# Fitting a minibinder to an Acb2/Tad1 hairpin domain protein

The target was an Acb2/Tad1 hairpin domain-containing protein, possibly a single domain of it. The site lay along its helices, where hydrophobic side chains and small alanines were interspersed with polar and charged residues.

Target sequence: MAGELSETNREKNMSEAKPQDGTTVKGYRTLSPGDIERMNRLKGVSRHFCNLHDTEREHVNDELSATGNHSAEANEAARCLAIARTKMQEACMWACRAVARPDADC

Starting minibinder, 69 residues: MSPKELFAGLPEENQDLFRFLMRLVSEAPSEYLRKFFLKGFKEWAEENVENEDDRRKLKEMAQYYLERA

The predicted pose of the binder on its target:
Amino acid sequence: MAGELSETNREKNMSEAKPQDGTTVKGYRTLSPGDIERMNRLKGVSRHFCNLHDTEREHVNDELSATGNHSAEANEAARCLAIARTKMQEACMWACRAVARPDADC
Amino acid sequence: MSPKELFAGLPEENQDLFRFLMRLVSEAPSEYLRKFFLKGFKEWAEENVENEDDRRKLKEMAQYYLERA
């Protein structure tokens, strides 16, 4: 059940300075410099993982070449690493949303 | 010290990083990938977290889950 208030035109509380729903509270939680720093650190970790992923992928590919692709564990690692980059980016996106959004899960 | 106690002692910005790590670990489809994320996080913390206590806590928490991955 969504039941949102924000939907249509300019009925967005332009008339008076009264607290209506949570809109002013959400605007209060608009990204602060501190929120931006937290998100940038998360993106920095994600970038670090991507660099490690690229290095590890080269290592796994070298092992597969050296073994003629016979290692089932190395082949599974290669498959996992190919997916992991997207998962890292997705997780970073969700972590940044957790920082930026109001405490909806409270 | 337990992971919960270590976590509580971290500033929120480092708690964010550990939550991010554990989301990756919980969604990883294999033991190999879970260990990859946990080991990579320890390396990141060693290289990037300047506060010695925070760095140690983050590495210990990741190590706890690495031993159980």

Every structure and change in binding described here was computed, not measured. Each step made one or two substitutions in the parent, meaning the best design up to that point.

## Binder helices 2 and 3

Step 1 was L24I, in helix 2. Were it adopted, the target was predicted to be held more weakly. Neither the starting design nor the variant could be placed reliably on the target, so no contact explained the preference for leucine over its isomer.

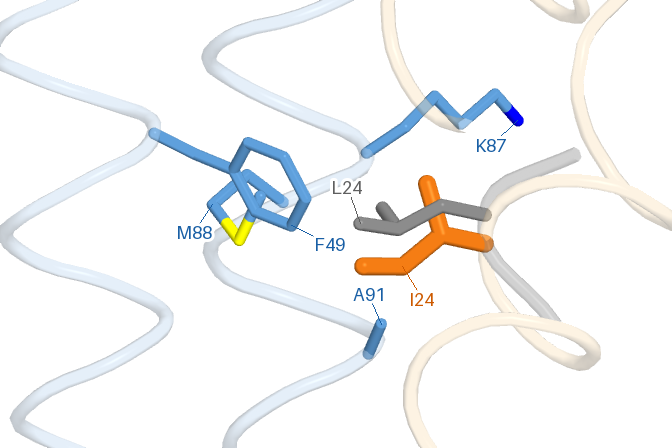
L24I, with the old side chain in gray, the new one in orange, and target F49, K87, M88 and A91 in blue. Here and below, any dashes link polar atoms that lie close in one sampled model; a bond that most other predictions lack is treated as absent in the text.

In step 2, the modeling suggested that F36W, in helix 3, left binding about where the parent had it. The larger aromatic ring did nothing to settle the binder's position, and phenylalanine stayed.

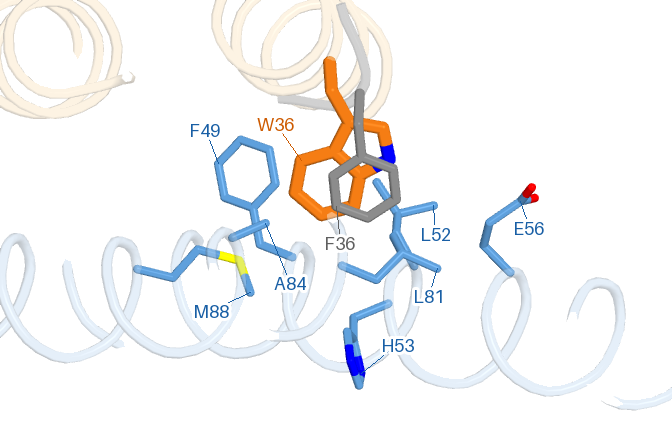
F36W with target F49, L52, H53, E56, L81, A84 and M88.

Step 3, L33R in helix 3, amounted to a predicted setback. A long, charged side chain replaced a hydrophobic one, but with the docking still uncertain, no particular target residue could be blamed.

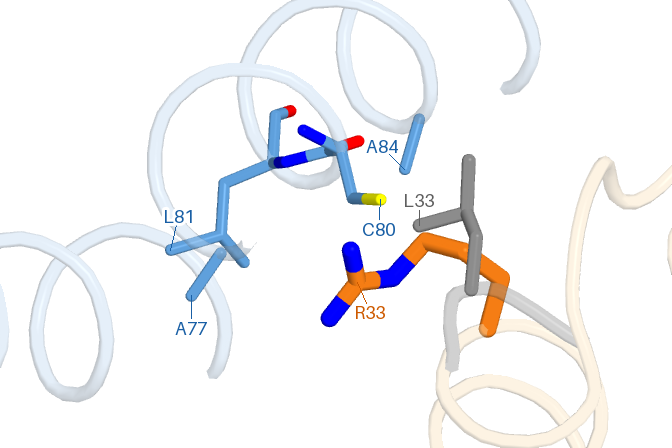
L33R beside target A77, C80, L81 and A84.

With L33W applied in step 4, predicted binding was reduced, again without a dependable arrangement of the complex. Tryptophan is uncharged, so charge alone could not account for both results at this position; size may have mattered.

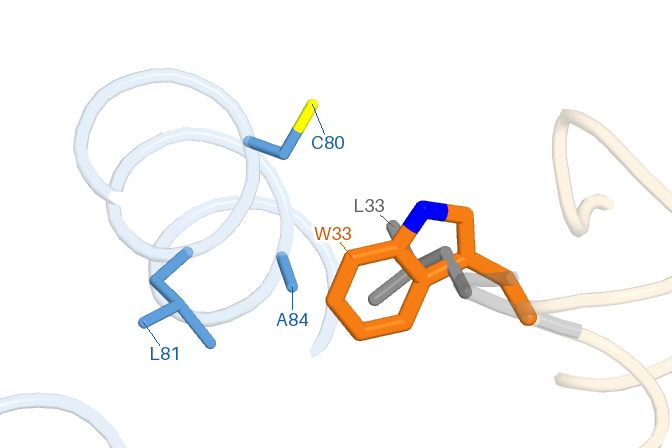
L33W beside target C80, L81 and A84.

For this binder, L24D with L33F, step 5, was predicted to hinder binding. One leucine became an acid and the other an aromatic ring. Their effects could not be separated, and there were no trustworthy contacts to inspect.

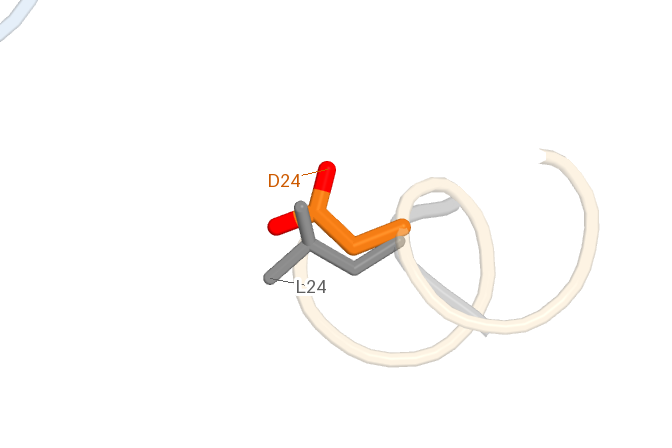
L24D, with the old binder laid onto the new pose and no target residue near enough to draw.

Step 6 was F36M. Had it been kept, a weaker hold on the target was expected. Since tryptophan had been tolerated here and flexible methionine was not, the position may have preferred a ring, though the binder's placement remained unresolved.

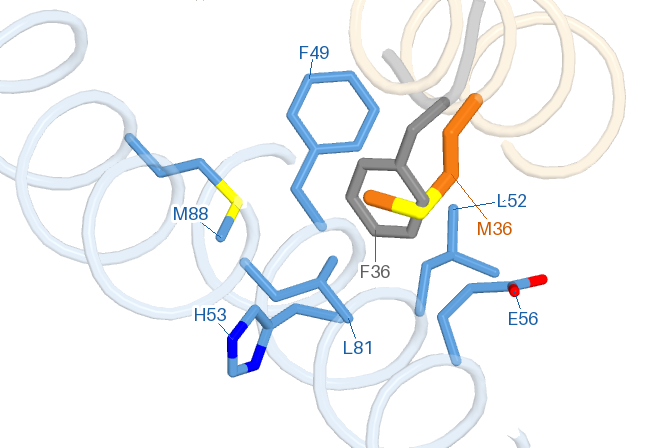
F36M with target F49, L52, H53, E56, L81 and M88.

In step 7, the modeled complex suggested that F20Y, in helix 2, tightened binding greatly relative to the parent. The binder now took up a well-defined position, with its Y20 lying against target L42, V45, S46, F49, A91, C92 and A95. Tyrosine adds only a hydroxyl to phenylalanine, and a ring with a polar tip plausibly suited a mostly hydrophobic pocket containing a serine. This variant became the parent.

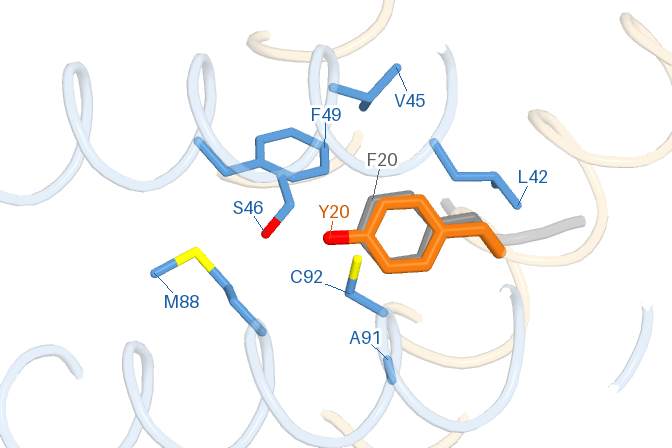
F20Y among target L42, V45, S46, F49, M88, A91 and C92.

## The target surface from R38 to E56

Step 8, D16S in helix 2 with F36Y, came out as a large predicted setback. In the parent, binder D16 formed a salt bridge with target R38 and touched L42, while binder F36 rested on target L52, H53 and E56. The variant no longer docked convincingly. Removing the charge pair or forcing a hydroxyl into a packed spot could each have been responsible.

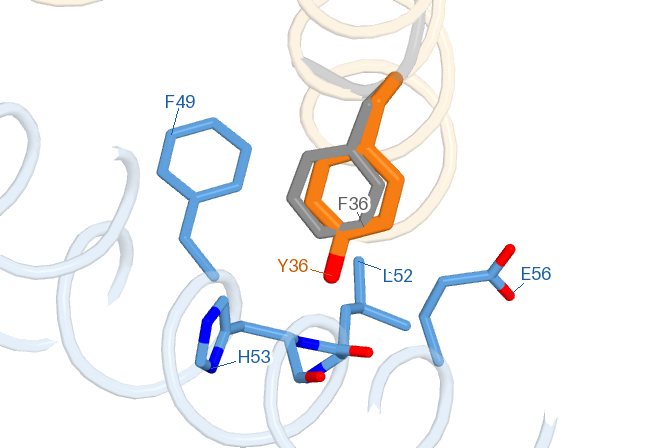
F36Y, laid onto the earlier design's pose, with target F49, L52, H53 and E56.

With L17S in helix 2 and E43S in helix 3 applied in step 9, predicted binding was enhanced. Binder L17 had packed against target R41 and L42, whereas S17 only grazed those residues and V45. Binder E43 had simply leaned on target H48, and the shorter S43 made a hydrogen bond to it.

Elsewhere, binder Y32 gained contact with target C80, and binder W44 gained a backbone hydrogen bond with target H48. Binder R19 also came close to target R38, a potentially repulsive pairing. The new bonds to the histidine may have outweighed that repulsion and the lost leucine packing, but neither serine was tested alone. Both were carried forward.

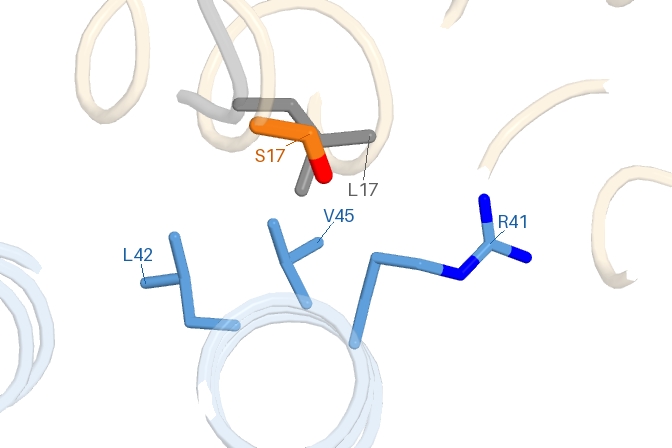
L17S with target R41, L42 and V45.

## The target surface from C80 to A91

For this binder, L24F, step 10, was predicted to hinder binding severely. The parent's L24 fitted among target F49, K87, M88 and A91, and with phenylalanine the complex lost its defined arrangement. Together with the earlier isoleucine result, this suggested a space that selected for leucine's shape, where hydrophobicity alone was not enough.

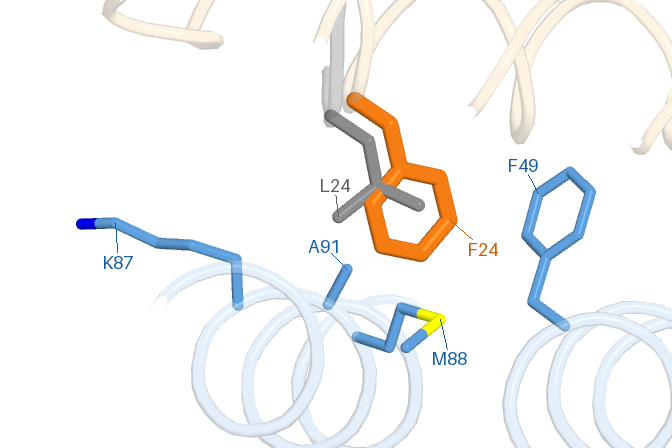
L24F with target F49, K87, M88 and A91.

Step 11 was L33P. Were it adopted, the target was expected to be held far more weakly. Binder L33 had covered target C80 and A84, and the variant could not be placed with any certainty. Proline lacks the backbone amide hydrogen that a helix uses, so it may have distorted helix 3 as well as removing that packing.

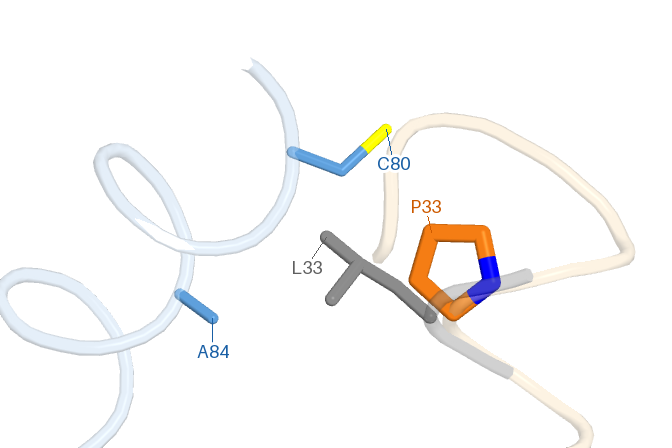
L33P, laid onto the earlier design's pose, with target C80 and A84.

In step 12, the modeled complex indicated that L33I gave tighter binding than the parent. Isoleucine kept the contacts with target C80 and A84 and added L81, while binder Y20 gained a hydrogen bond to target S46. A compact aliphatic side chain, branched near the backbone, apparently suited this patch. The same exchange had been unfavorable at binder position 24, albeit in an earlier parent. I33 was retained.

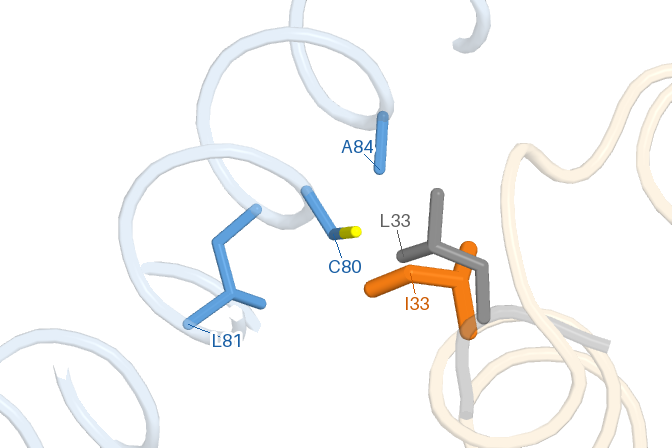
L33I with target C80, L81 and A84.

## Binder helices 3 and 4

Step 13, W44N in helix 3, amounted to a large predicted setback. Binder W44 had lain across target V45 and H48, with a backbone hydrogen bond to the latter, and the asparagine variant had no reliable docking. A small polar amide probably could not replace the broad surface of the indole.

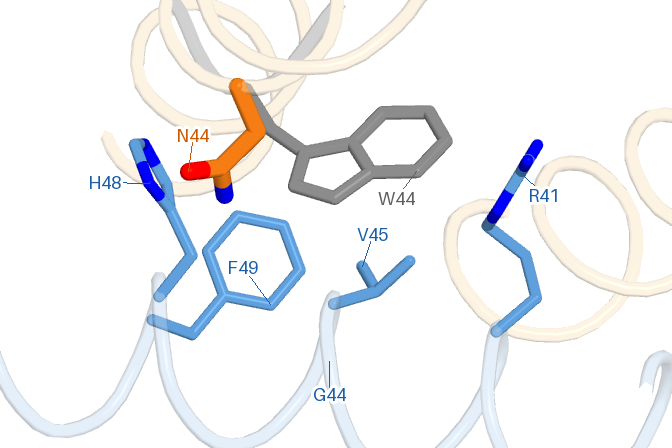
W44N, laid onto the earlier design's pose, with target R41, G44, V45, H48 and F49.

With I33D applied in step 14, predicted binding fell sharply. The parent's packing on target C80, L81 and A84 gave way to an ill-defined complex. Burying a carboxylate there would have stripped away its water without supplying a countercharge, a likely reason for the loss.

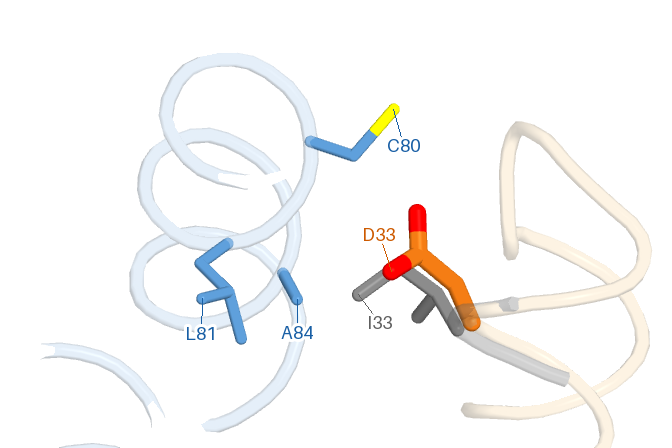
I33D, laid onto the earlier design's pose, with target C80, L81 and A84.

For this binder, K59L in helix 4, step 15, was predicted to help binding. Neither lysine nor leucine made a persistent contact with the target, so the interface did not explain the gain. Leucine may have steadied the binder's own fold, though that was conjecture. The substitution joined the parent.

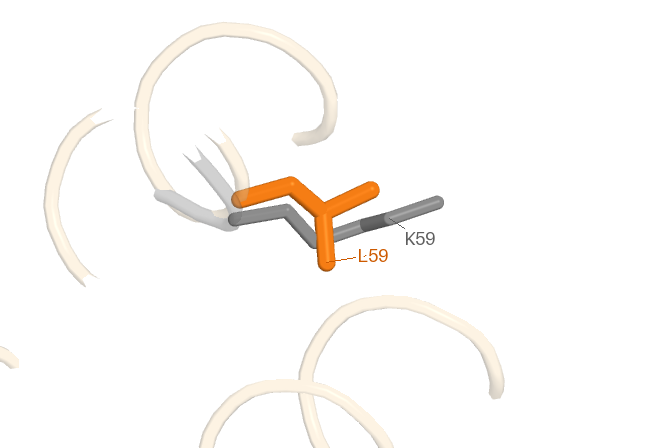
K59L, with no target residue near enough to draw.

Step 16 paired K39R with E47Q, both in helix 3. Had they been adopted, the target was expected to be held about equally tightly. Binder position 39 had no lasting target contact with either side chain, and position 47 only brushed target H48 as either acid or amide. These conservative changes at the margin seemingly had little to act on, and the parent stood.

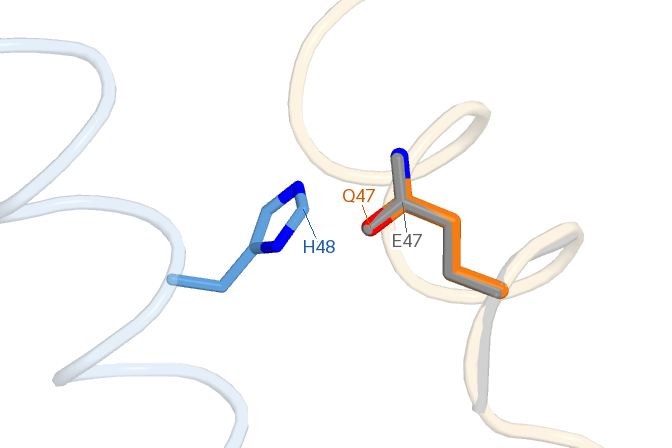
E47Q beside target H48.

## Around target F49 and R41

In step 17, the modeling suggested that Y20I with F41L loosened binding greatly relative to the parent. Binder Y20 had packed against target L42, V45, S46, F49, A91 and C92, hydrogen bonding to S46 and to the backbone of M88. Binder F41, in helix 3, had also rested on target F49. Without the two rings, the binder had no well-determined position. Isoleucine could not supply tyrosine's side-chain hydrogen bonds, but the paired change left each substitution's share unknown.

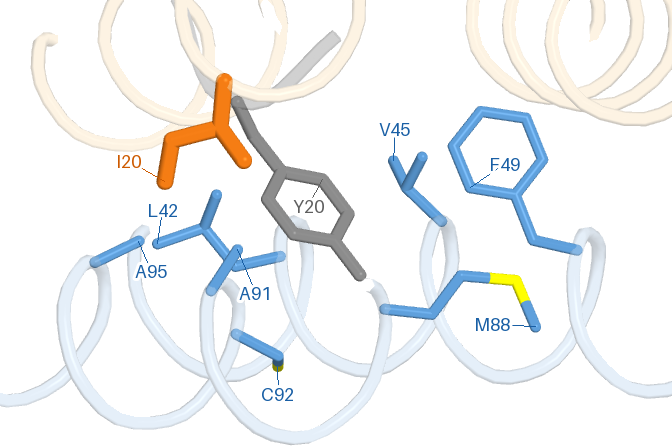
Y20I, laid onto the earlier design's pose, with target L42, V45, F49, M88, A91, C92 and A95.

Step 18, V49S in a binder loop, came out as roughly neutral in the prediction. The valine had only skimmed target R41, and serine made no consistent contact, so there was probably little to lose. It was not carried forward.

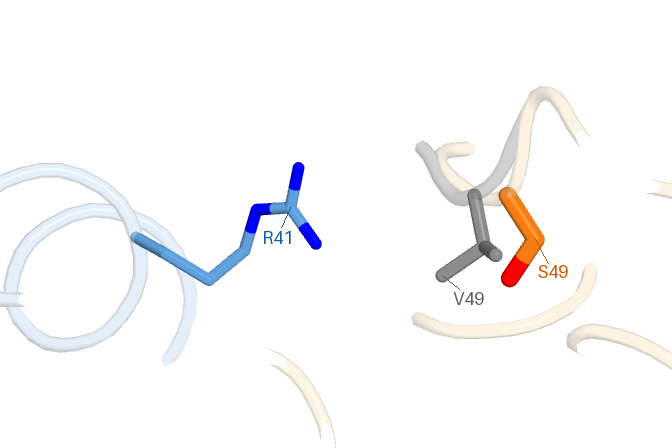
V49S near target R41.

## The whole interface

The best design was the one from step 15, carrying L17S, F20Y, L33I, E43S and K59L. It was predicted to bind far better than the start, through a confidently modeled interface.

Final sequence: MSPKELFAGLPEENQDSFRYLMRLVSEAPSEYIRKFFLKGFKSWAEENVENEDDRRKLLEMAQYYLERA

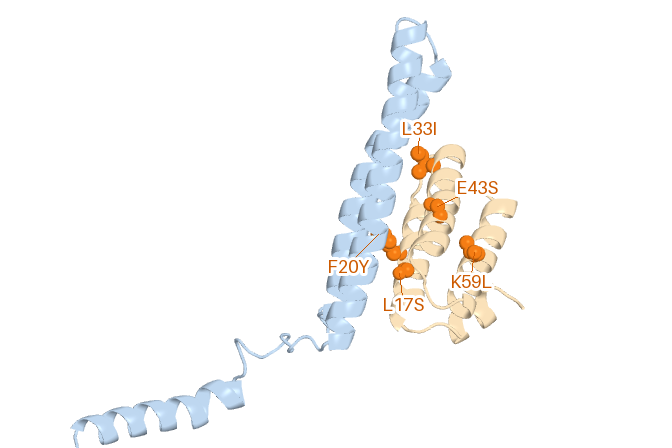
The whole final complex, with the target pale blue, the binder pale orange, and side chains that differ from the start as orange spheres.

The predictions favored a tyrosine at binder position 20, its ring in the pocket around target V45, F49 and A91, with hydrogen bonds to target S46 and the M88 backbone. They also favored closely fitted aliphatic residues: leucine at 24 against target F49 and M88, and isoleucine at 33 against target C80, L81 and A84. Aromatic rings appeared to suit binder position 36, over target L52 and H53, and position 44, over target V45 and H48. Binder F37 and F41 added packing on target F49, though neither was varied alone.

Around this core, the favored design paired binder E12 and D16 with target R38, and hydrogen bonded binder N14, Y32 and S43 to target R41, E56 and H48 respectively; the individual worth of those contacts was not established. The predictions argued against charge, proline or a bulky ring at binder position 33, a differently shaped hydrophobe at 24, and giving up the aromatic side chains that lined the interface.